User: A binder for molybdopterin-guanine dinucleotide biosynthesis protein B from Clostridioides difficile has to satisfy the backbone hydrogen bonds of an exposed strand edge and cover the greasy surface beside it, all among charged side chains. How does this 66-residue minibinder go about it?

The target, which may be one domain of the protein: MLLLDSFMKGHNFMYNILSVVSYSGVGKTTLIEGIIKELNKKGYRVGVIKHTCHDFDMDEEGKDTYKHRKSGARKVCIISDKRVAYIEELKEKNPLYKMIQLYEDMDLIIIEGYKNYRFKRLEVTRKGKYEDILY

The starting binder: SPGRVVIYLDEKMDIKVIVKIIEIILMSPSPDKFDPEELKKLKKLAEENGVKLEIKDDDDDDDDDD

The predicted pose of the binder on its target:
Amino acid sequence: MLLLDSFMKGHNFMYNILSVVSYSGVGKTTLIEGIIKELNKKGYRVGVIKHTCHDFDMDEEGKDTYKHRKSGARKVCIISDKRVAYIEELKEKNPLYKMIQLYEDMDLIIIEGYKNYRFKRLEVTRKGKYEDILY
Amino acid sequence: SPGRVVIYLDEKMDIKVIVKIIEIILMSPSPDKFDPEELKKLKKLAEENGVKLEIKDDDDDDDDDD
């Protein structure tokens, strides 16, 4: 278990980190999308880190980077004038603090997952009414 | 230490209130806890907007099962 205090031990807190969690039919994806859109309207720079226990791939078959990884490249990076995408096949178990450091230019980092960490947490649920997710 | 804020929504999610709550959190000097002045602001904001809000400690955990 990793404590947030250990991460912040350097007496220099550079990051505003907020875990966002939803329950009881409140759609987490829709909630986070709405939060990001509204914060952007207010001029905040927002980053997101999501933890998943499932396998995933943000690349697709036919792309050069996908082919490079399938051939054994452990890291690929594609850069254009407007966007960068980076994919790493992990051999380390926990890259979270390394990834947080990439967000130093954000006003807020929203973390989805990593419930074992003691970030400040915003939890959203219903008042016990049976309702579907806000659009 | 109070590290959790729980918002109870009515029939639809009020994103603007949630964002106002986040703005208060962004002004906090503490990285992992809600301090007393921050909690006062959060409670006042919730009352003004008719939103039920609870402040909970990390120690009131439902526990992690892995």

Advisor: Its first strand pairs with the target's strand around Arg121 to Thr125. Its first helix lies against the target helix bearing Ile35, Glu38 and Lys42, and the following loop passes the target's Lys120. Every structure and binding outcome here comes from computation, not measurement. Each mutant is compared with the parent, meaning the best design so far.

User: Does binding go down after R4I?

Advisor: No, it is predicted to go up. Arg4, on the binder's first strand, forms a salt bridge with the target's Glu123 but also lies against the target's like-charged Arg121. Isoleucine rests against both without a charge. Relief of that repulsion, along with a branched side chain suited to strands, probably outweighs the lost bridge. This mutant becomes the parent.

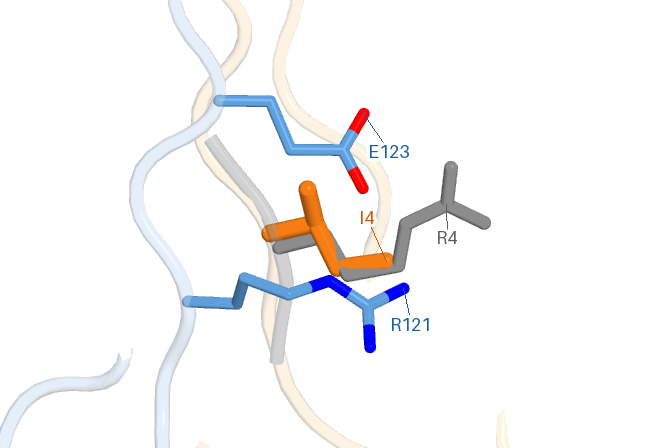
R4I beside the target's Arg121 and Glu123, with the old side chain gray, the new one orange and target residues blue. Each close-up shows one of several predicted models, with close polar atoms joined by dashes; only those that persist from model to model count as bonds in the text.

User: What would you expect M13W to do to binding strength?

Advisor: Probably nothing, by the prediction. In the loop after that strand, methionine and tryptophan both lean on the target's Leu31. The larger ring finds no new partner, and the parent stays.

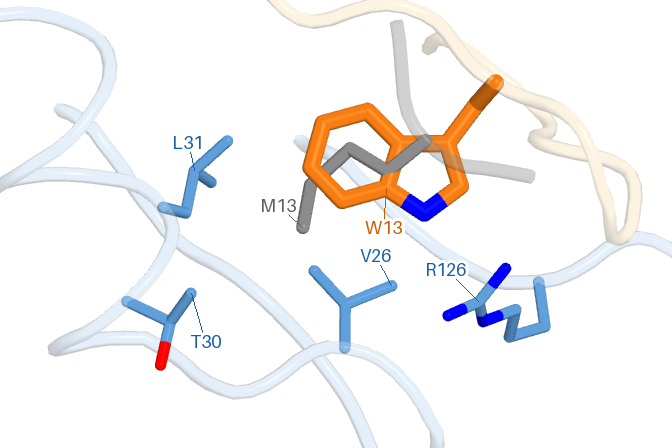
M13W with the target's Val26, Thr30, Leu31 and Arg126.

User: Could D32Q give the binder a tighter hold?

Advisor: No, the predicted hold stays similar. The binder's loop residue Asp32 only grazes the target's Arg118 and Lys120, and glutamine brushes those and Tyr117. The binder shifts, gaining helix contacts and losing some near its N-terminus, with no net benefit.

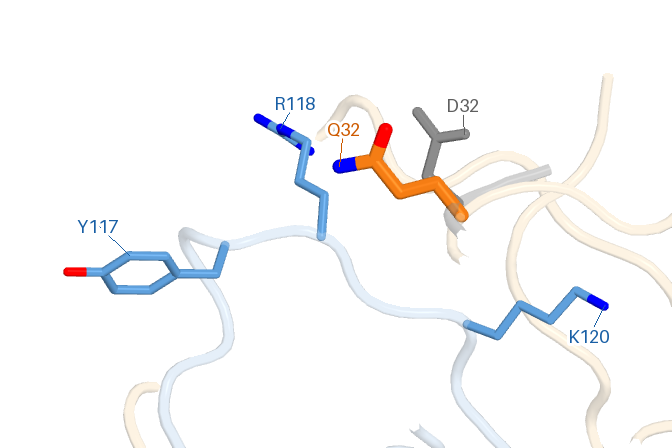
D32Q with the target's Tyr117, Arg118 and Lys120.

User: Does V5L weaken binding?

Advisor: No, it stays level in the model. Although the binder moves, leucine keeps valine's backbone hydrogen bonds to the target's Arg121 and Glu123 and its contact with Leu122. Either hydrophobic side chain seems to serve this strand position.

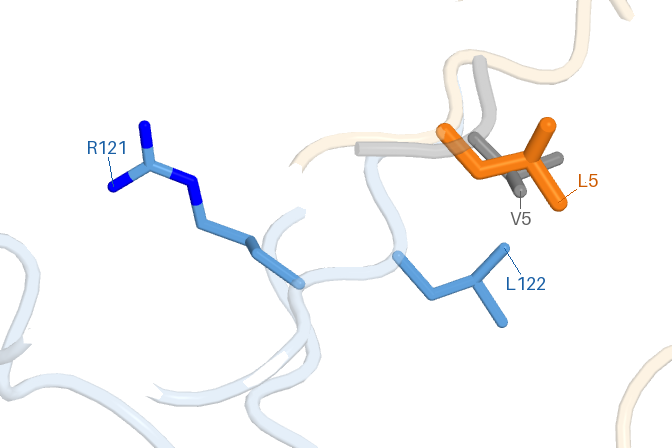
V5L with the target's Arg121 and Leu122.

User: What should D62S do to binding?

Advisor: Probably nothing, the model says. Position 62 is in the binder's acidic tail, where neither aspartate nor serine makes lasting contact with the target.

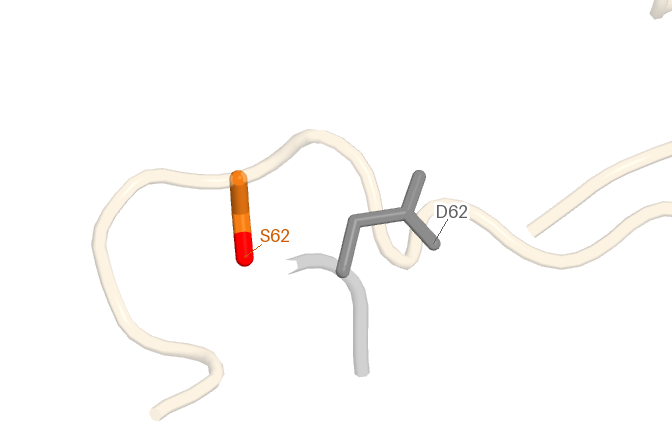
D62S, with the old binder laid onto the new pose and no target residue near enough to draw.

User: Could D66Y tighten the grip?

Advisor: No, a similar grip is predicted. An aromatic ring can bury a lot of surface, but at the binder's very end tyrosine, like aspartate, never settles against the target.

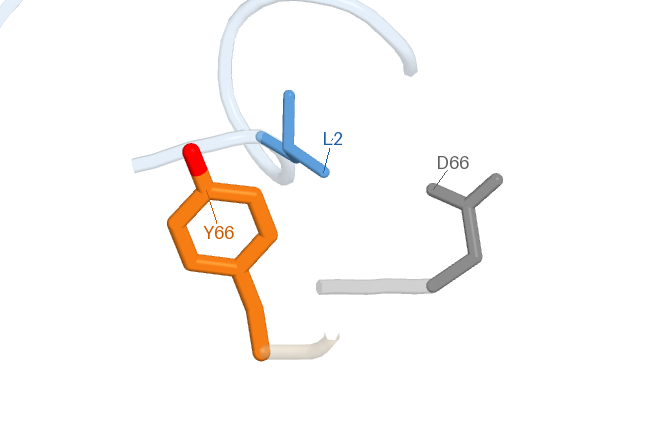
D66Y and the target's Leu2, with the old binder laid onto the new pose.

User: Is binding lower with K52M?

Advisor: No, it is predicted to hold steady. Lys52, on the binder's second strand, just skims the target's Lys127. Uncharged methionine nestles against it, and the binder's Ile7 reaches the target's Val124, but these additions are evidently not enough to matter.

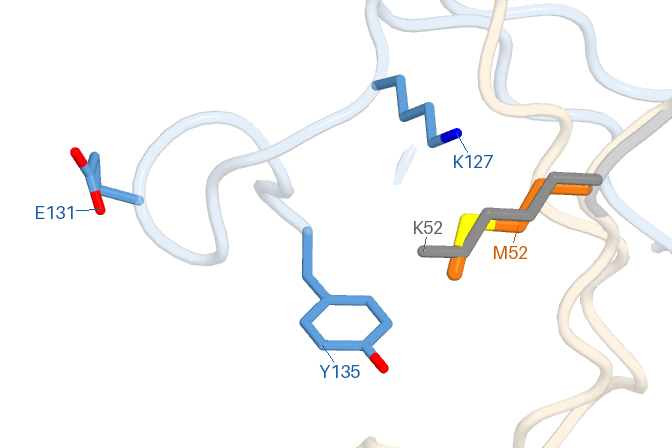
K52M with the target's Lys127, Glu131 and Tyr135.

User: What do you expect from L9Y?

Advisor: Probably no change in computed binding. Leu9 ends the binder's first strand, touching the target's Val26 and Val124 and making backbone hydrogen bonds with Thr125 and Lys127. Tyrosine keeps all this and spreads onto Thr125 and Arg126. Meanwhile the binder's Pro2 leaves the target's Arg118 and Phe119, which may offset the gain.

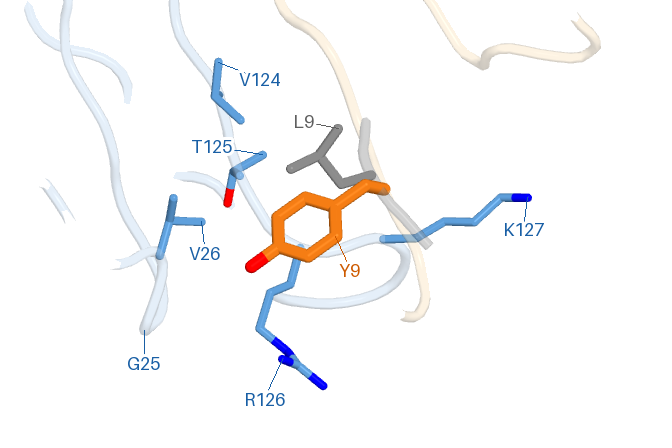
L9Y with the target's Gly25, Val26, Val124, Thr125, Arg126 and Lys127.

User: Could K16R make the hold tighter?

Advisor: No, the modelled hold is much the same. Lys16, in the binder's first helix, lies against the target's Glu38. Arginine offers the same charge and the same contact.

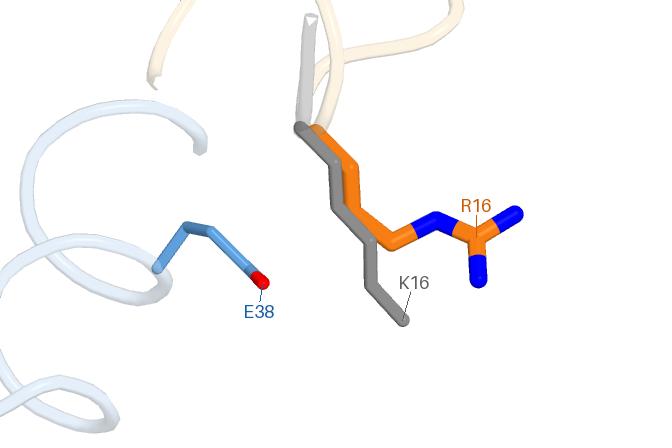
K16R beside the target's Glu38.

User: And does binding drop with K16D?

Advisor: No, the prediction is level again. Aspartate gives up the snug contact with the target's Glu38 and puts a like charge near it. Since positive and negative side chains fare alike, this position probably contributes little, perhaps because water screens the charges.

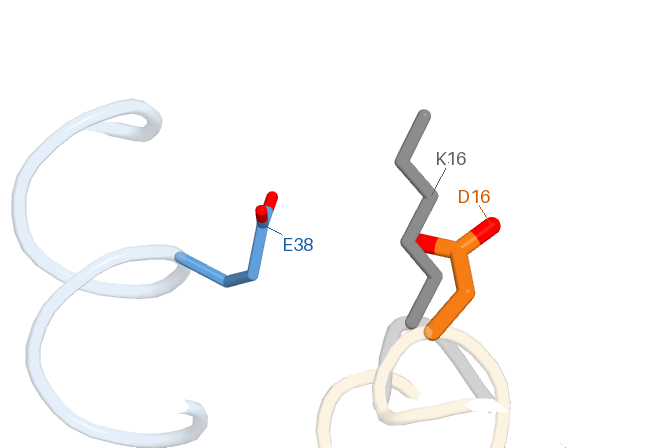
K16D beside the target's Glu38.

User: What would D62Y do to binding strength?

Advisor: Probably nothing, going by the model. Where the binder's aspartate has no regular partner, tyrosine makes only a glancing contact with the target's Arg118. As with serine here, the parent is kept.

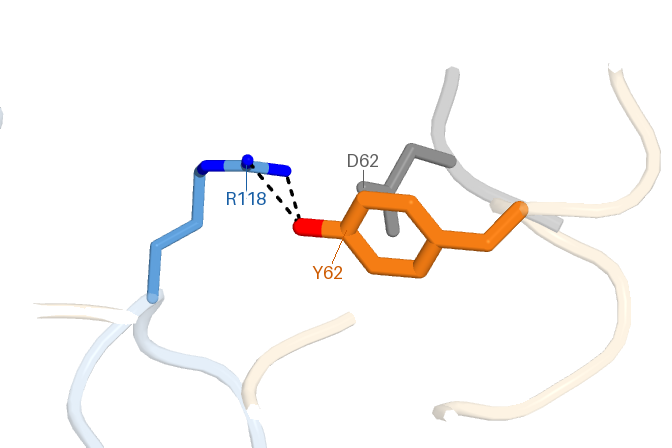
D62Y near the target's Arg118.

User: Could I18A give a firmer hold?

Advisor: No, a looser one is predicted. Ile18, in the binder's first helix, sits against the target's Ile35. Alanine still touches it, but the binder shifts, and its Lys16 leaves the target's Glu38 while other helix contacts form. A lone methyl group probably fills this hydrophobic space too poorly. The substitution is dropped.

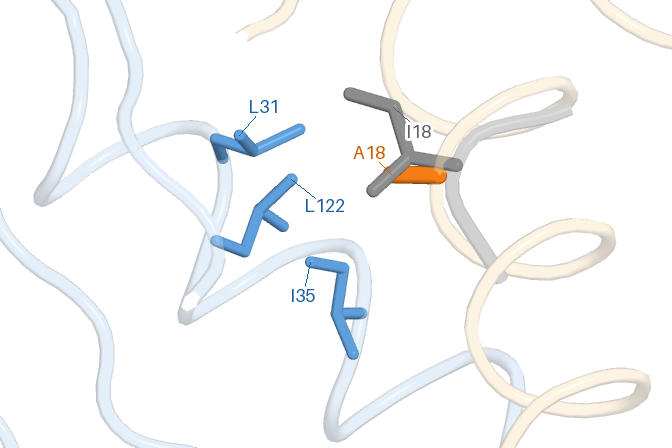
I18A with the target's Leu31, Ile35 and Leu122.

User: Does binding fall after D65K?

Advisor: No, computed binding stays level. This reverses a charge in the binder's tail, but neither aspartate nor lysine engages the target consistently.

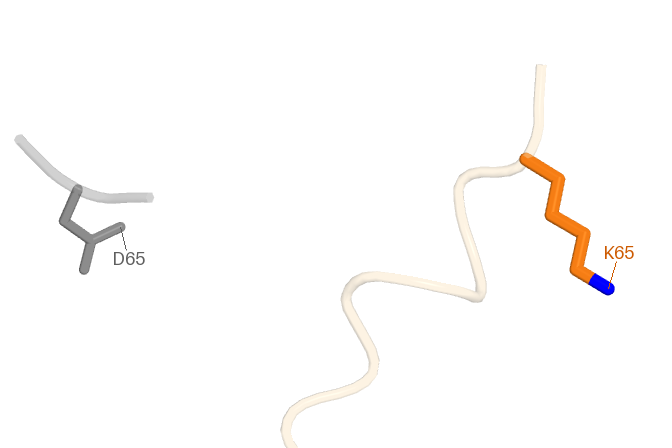
D65K, with the old binder laid onto the new pose and no target residue within drawing range.

User: What effect would you expect from K56E?

Advisor: Probably none, according to the prediction. On the binder's second strand, Lys56 only brushes the target's Leu134, and glutamate has no persistent contact. There seems to be little to lose here in this parent.

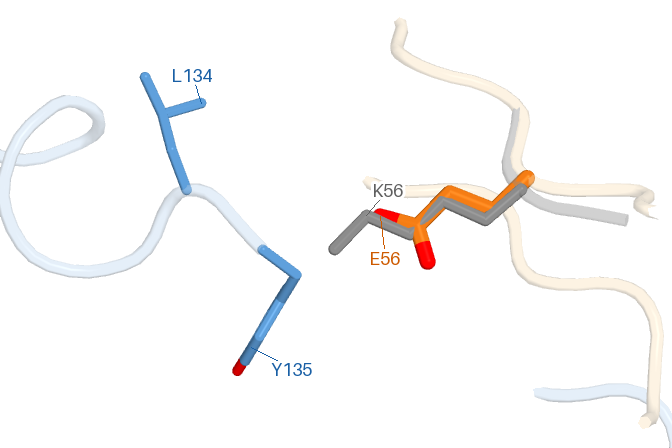
K56E with the target's Leu134 and Tyr135.

User: Could V19L strengthen the binder's grip?

Advisor: No, the predicted grip is looser. The binder's Val19 fits against Ile35, Glu38, Leu39 and Lys42 of the target helix. Leucine keeps the others but loses Lys42. The binder shifts, and its Glu23 also stops lying against Lys42, a loss that new polar contacts elsewhere do not appear to repay. The longer side chain probably fits badly between the helices, so valine stays.

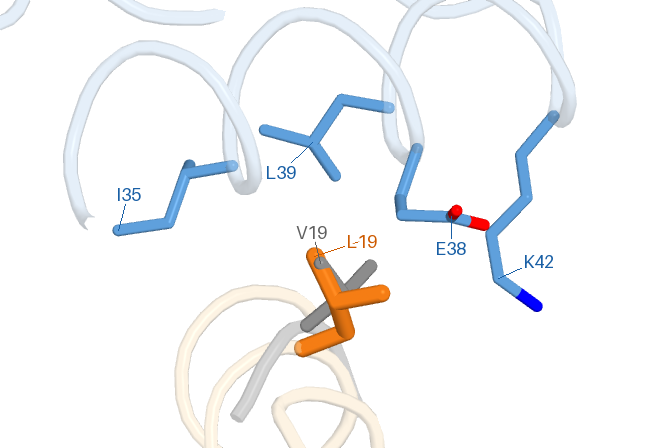
V19L with the target's Ile35, Glu38, Leu39 and Lys42.

User: Does L9M reduce binding?

Advisor: No, it is predicted to stay level. Methionine preserves leucine's contacts with the target's Val26 and Val124, along with the strand pairing. Together with the tyrosine mutant, this suggests that binder position 9 accepts large side chains of varied shape.

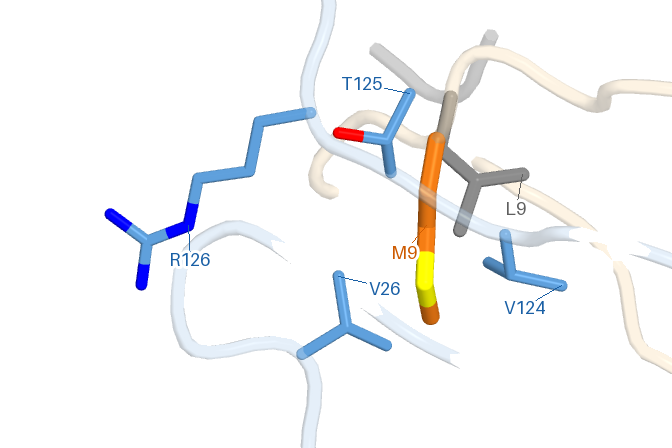
L9M with the target's Val26, Val124, Thr125 and Arg126.

User: What would you expect P31G to do to binding?

Advisor: Probably strengthen it, by the prediction. Pro31, in the loop after the binder's first helix, makes a backbone hydrogen bond with the target's Lys120, which glycine merely grazes. Elsewhere, the binder's Ile18, Ile22 and Leu26 gain contact with the target's Val124, Leu39 and Tyr44, respectively, while its Pro2 and Ile7 lose some packing. A more flexible loop may let the helix settle better. However, D32Q gains the same helix contacts without benefit, so they cannot be the whole explanation. This mutant, which also carries R4I, is the new parent.

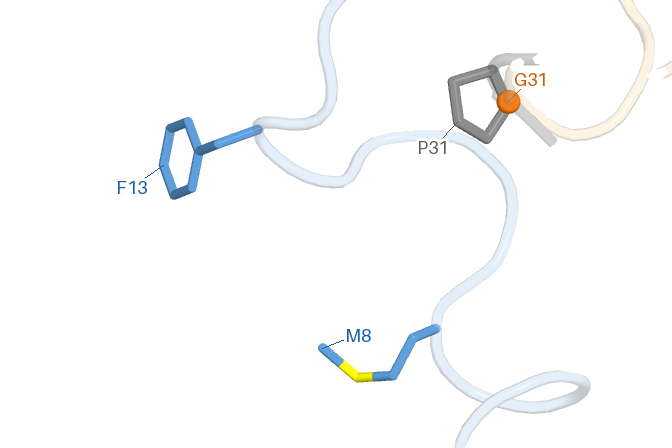
P31G with the target's Met8 and Phe13.

User: Could I15M give a tighter hold?

Advisor: No, the model gives a looser hold. Ile15, early in the binder's first helix, lies against the target's Leu31, Gly34 and Glu38. Methionine keeps these and reaches Ile35, but the helix contacts that came with P31G disappear, while those of the binder's Pro2 and Ile7 partly return. The longer side chain may disturb how the helix sits. The parent is retained.

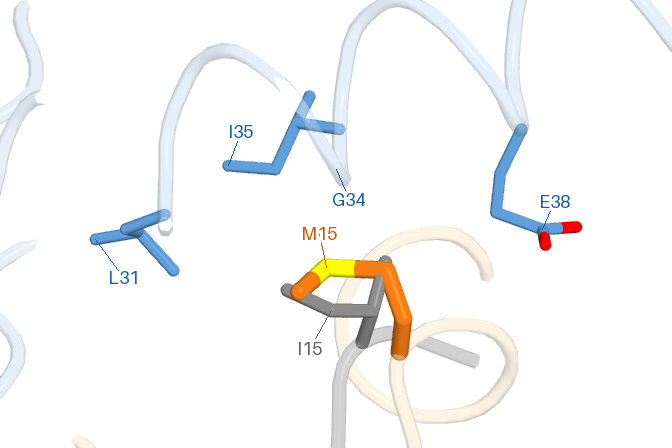
I15M with the target's Leu31, Gly34, Ile35 and Glu38.

User: Which design comes out best overall?

Advisor: The one carrying R4I and P31G. It is predicted to bind far better than the starting design, and its modelled interface is a confident one.

Its sequence is: SPGIVVIYLDEKMDIKVIVKIIEIILMSPSGDKFDPEELKKLKKLAEENGVKLEIKDDDDDDDDDD

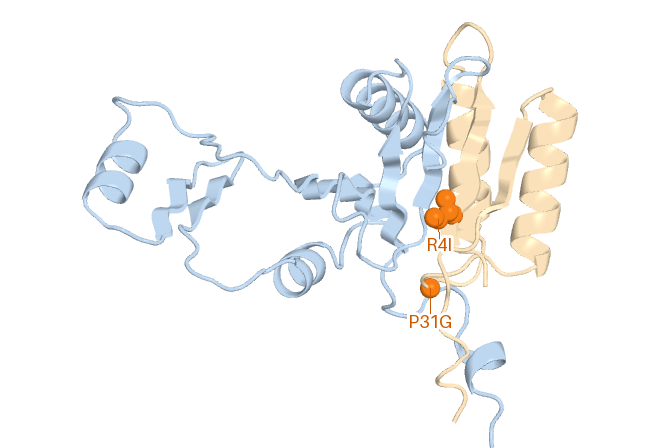
The final complex, with the target pale blue, the binder pale orange and the side chains that differ from the start as orange spheres.

User: So what does this target want from a binder?

Advisor: The predictions favor a paired strand alongside a closely fitted hydrophobic helix. Binder positions 3, 5, 7 and 9 supply backbone hydrogen bonds along the target's Arg121 to Lys127. At binder position 4, uncharged, branched isoleucine is preferred to an arginine facing the target's Arg121. Positions 5 and 9 tolerate some variety in hydrophobic shape, as does position 13 in the next loop.

The binder's helix appears more exacting. The predictions favor isoleucine at 15 and 18 and compact valine at 19, against the target surface running from Leu31 to Lys42. In the final model, the binder's Ile22 and Leu26 extend the hydrophobic cover, and its Glu23 forms a salt bridge with the target's Lys42 and a hydrogen bond with Tyr44, though no mutant tests those positions. In the loop beyond, flexible glycine is favored over proline at 31.

The substitutions tried in the acidic tail, on the second strand and at binder positions 16 and 32 offer no predicted gain. What the predictions warn against is shrinking the binder's Ile18 to alanine or putting longer side chains at 15 and 19, where shape seems to matter as much as hydrophobicity.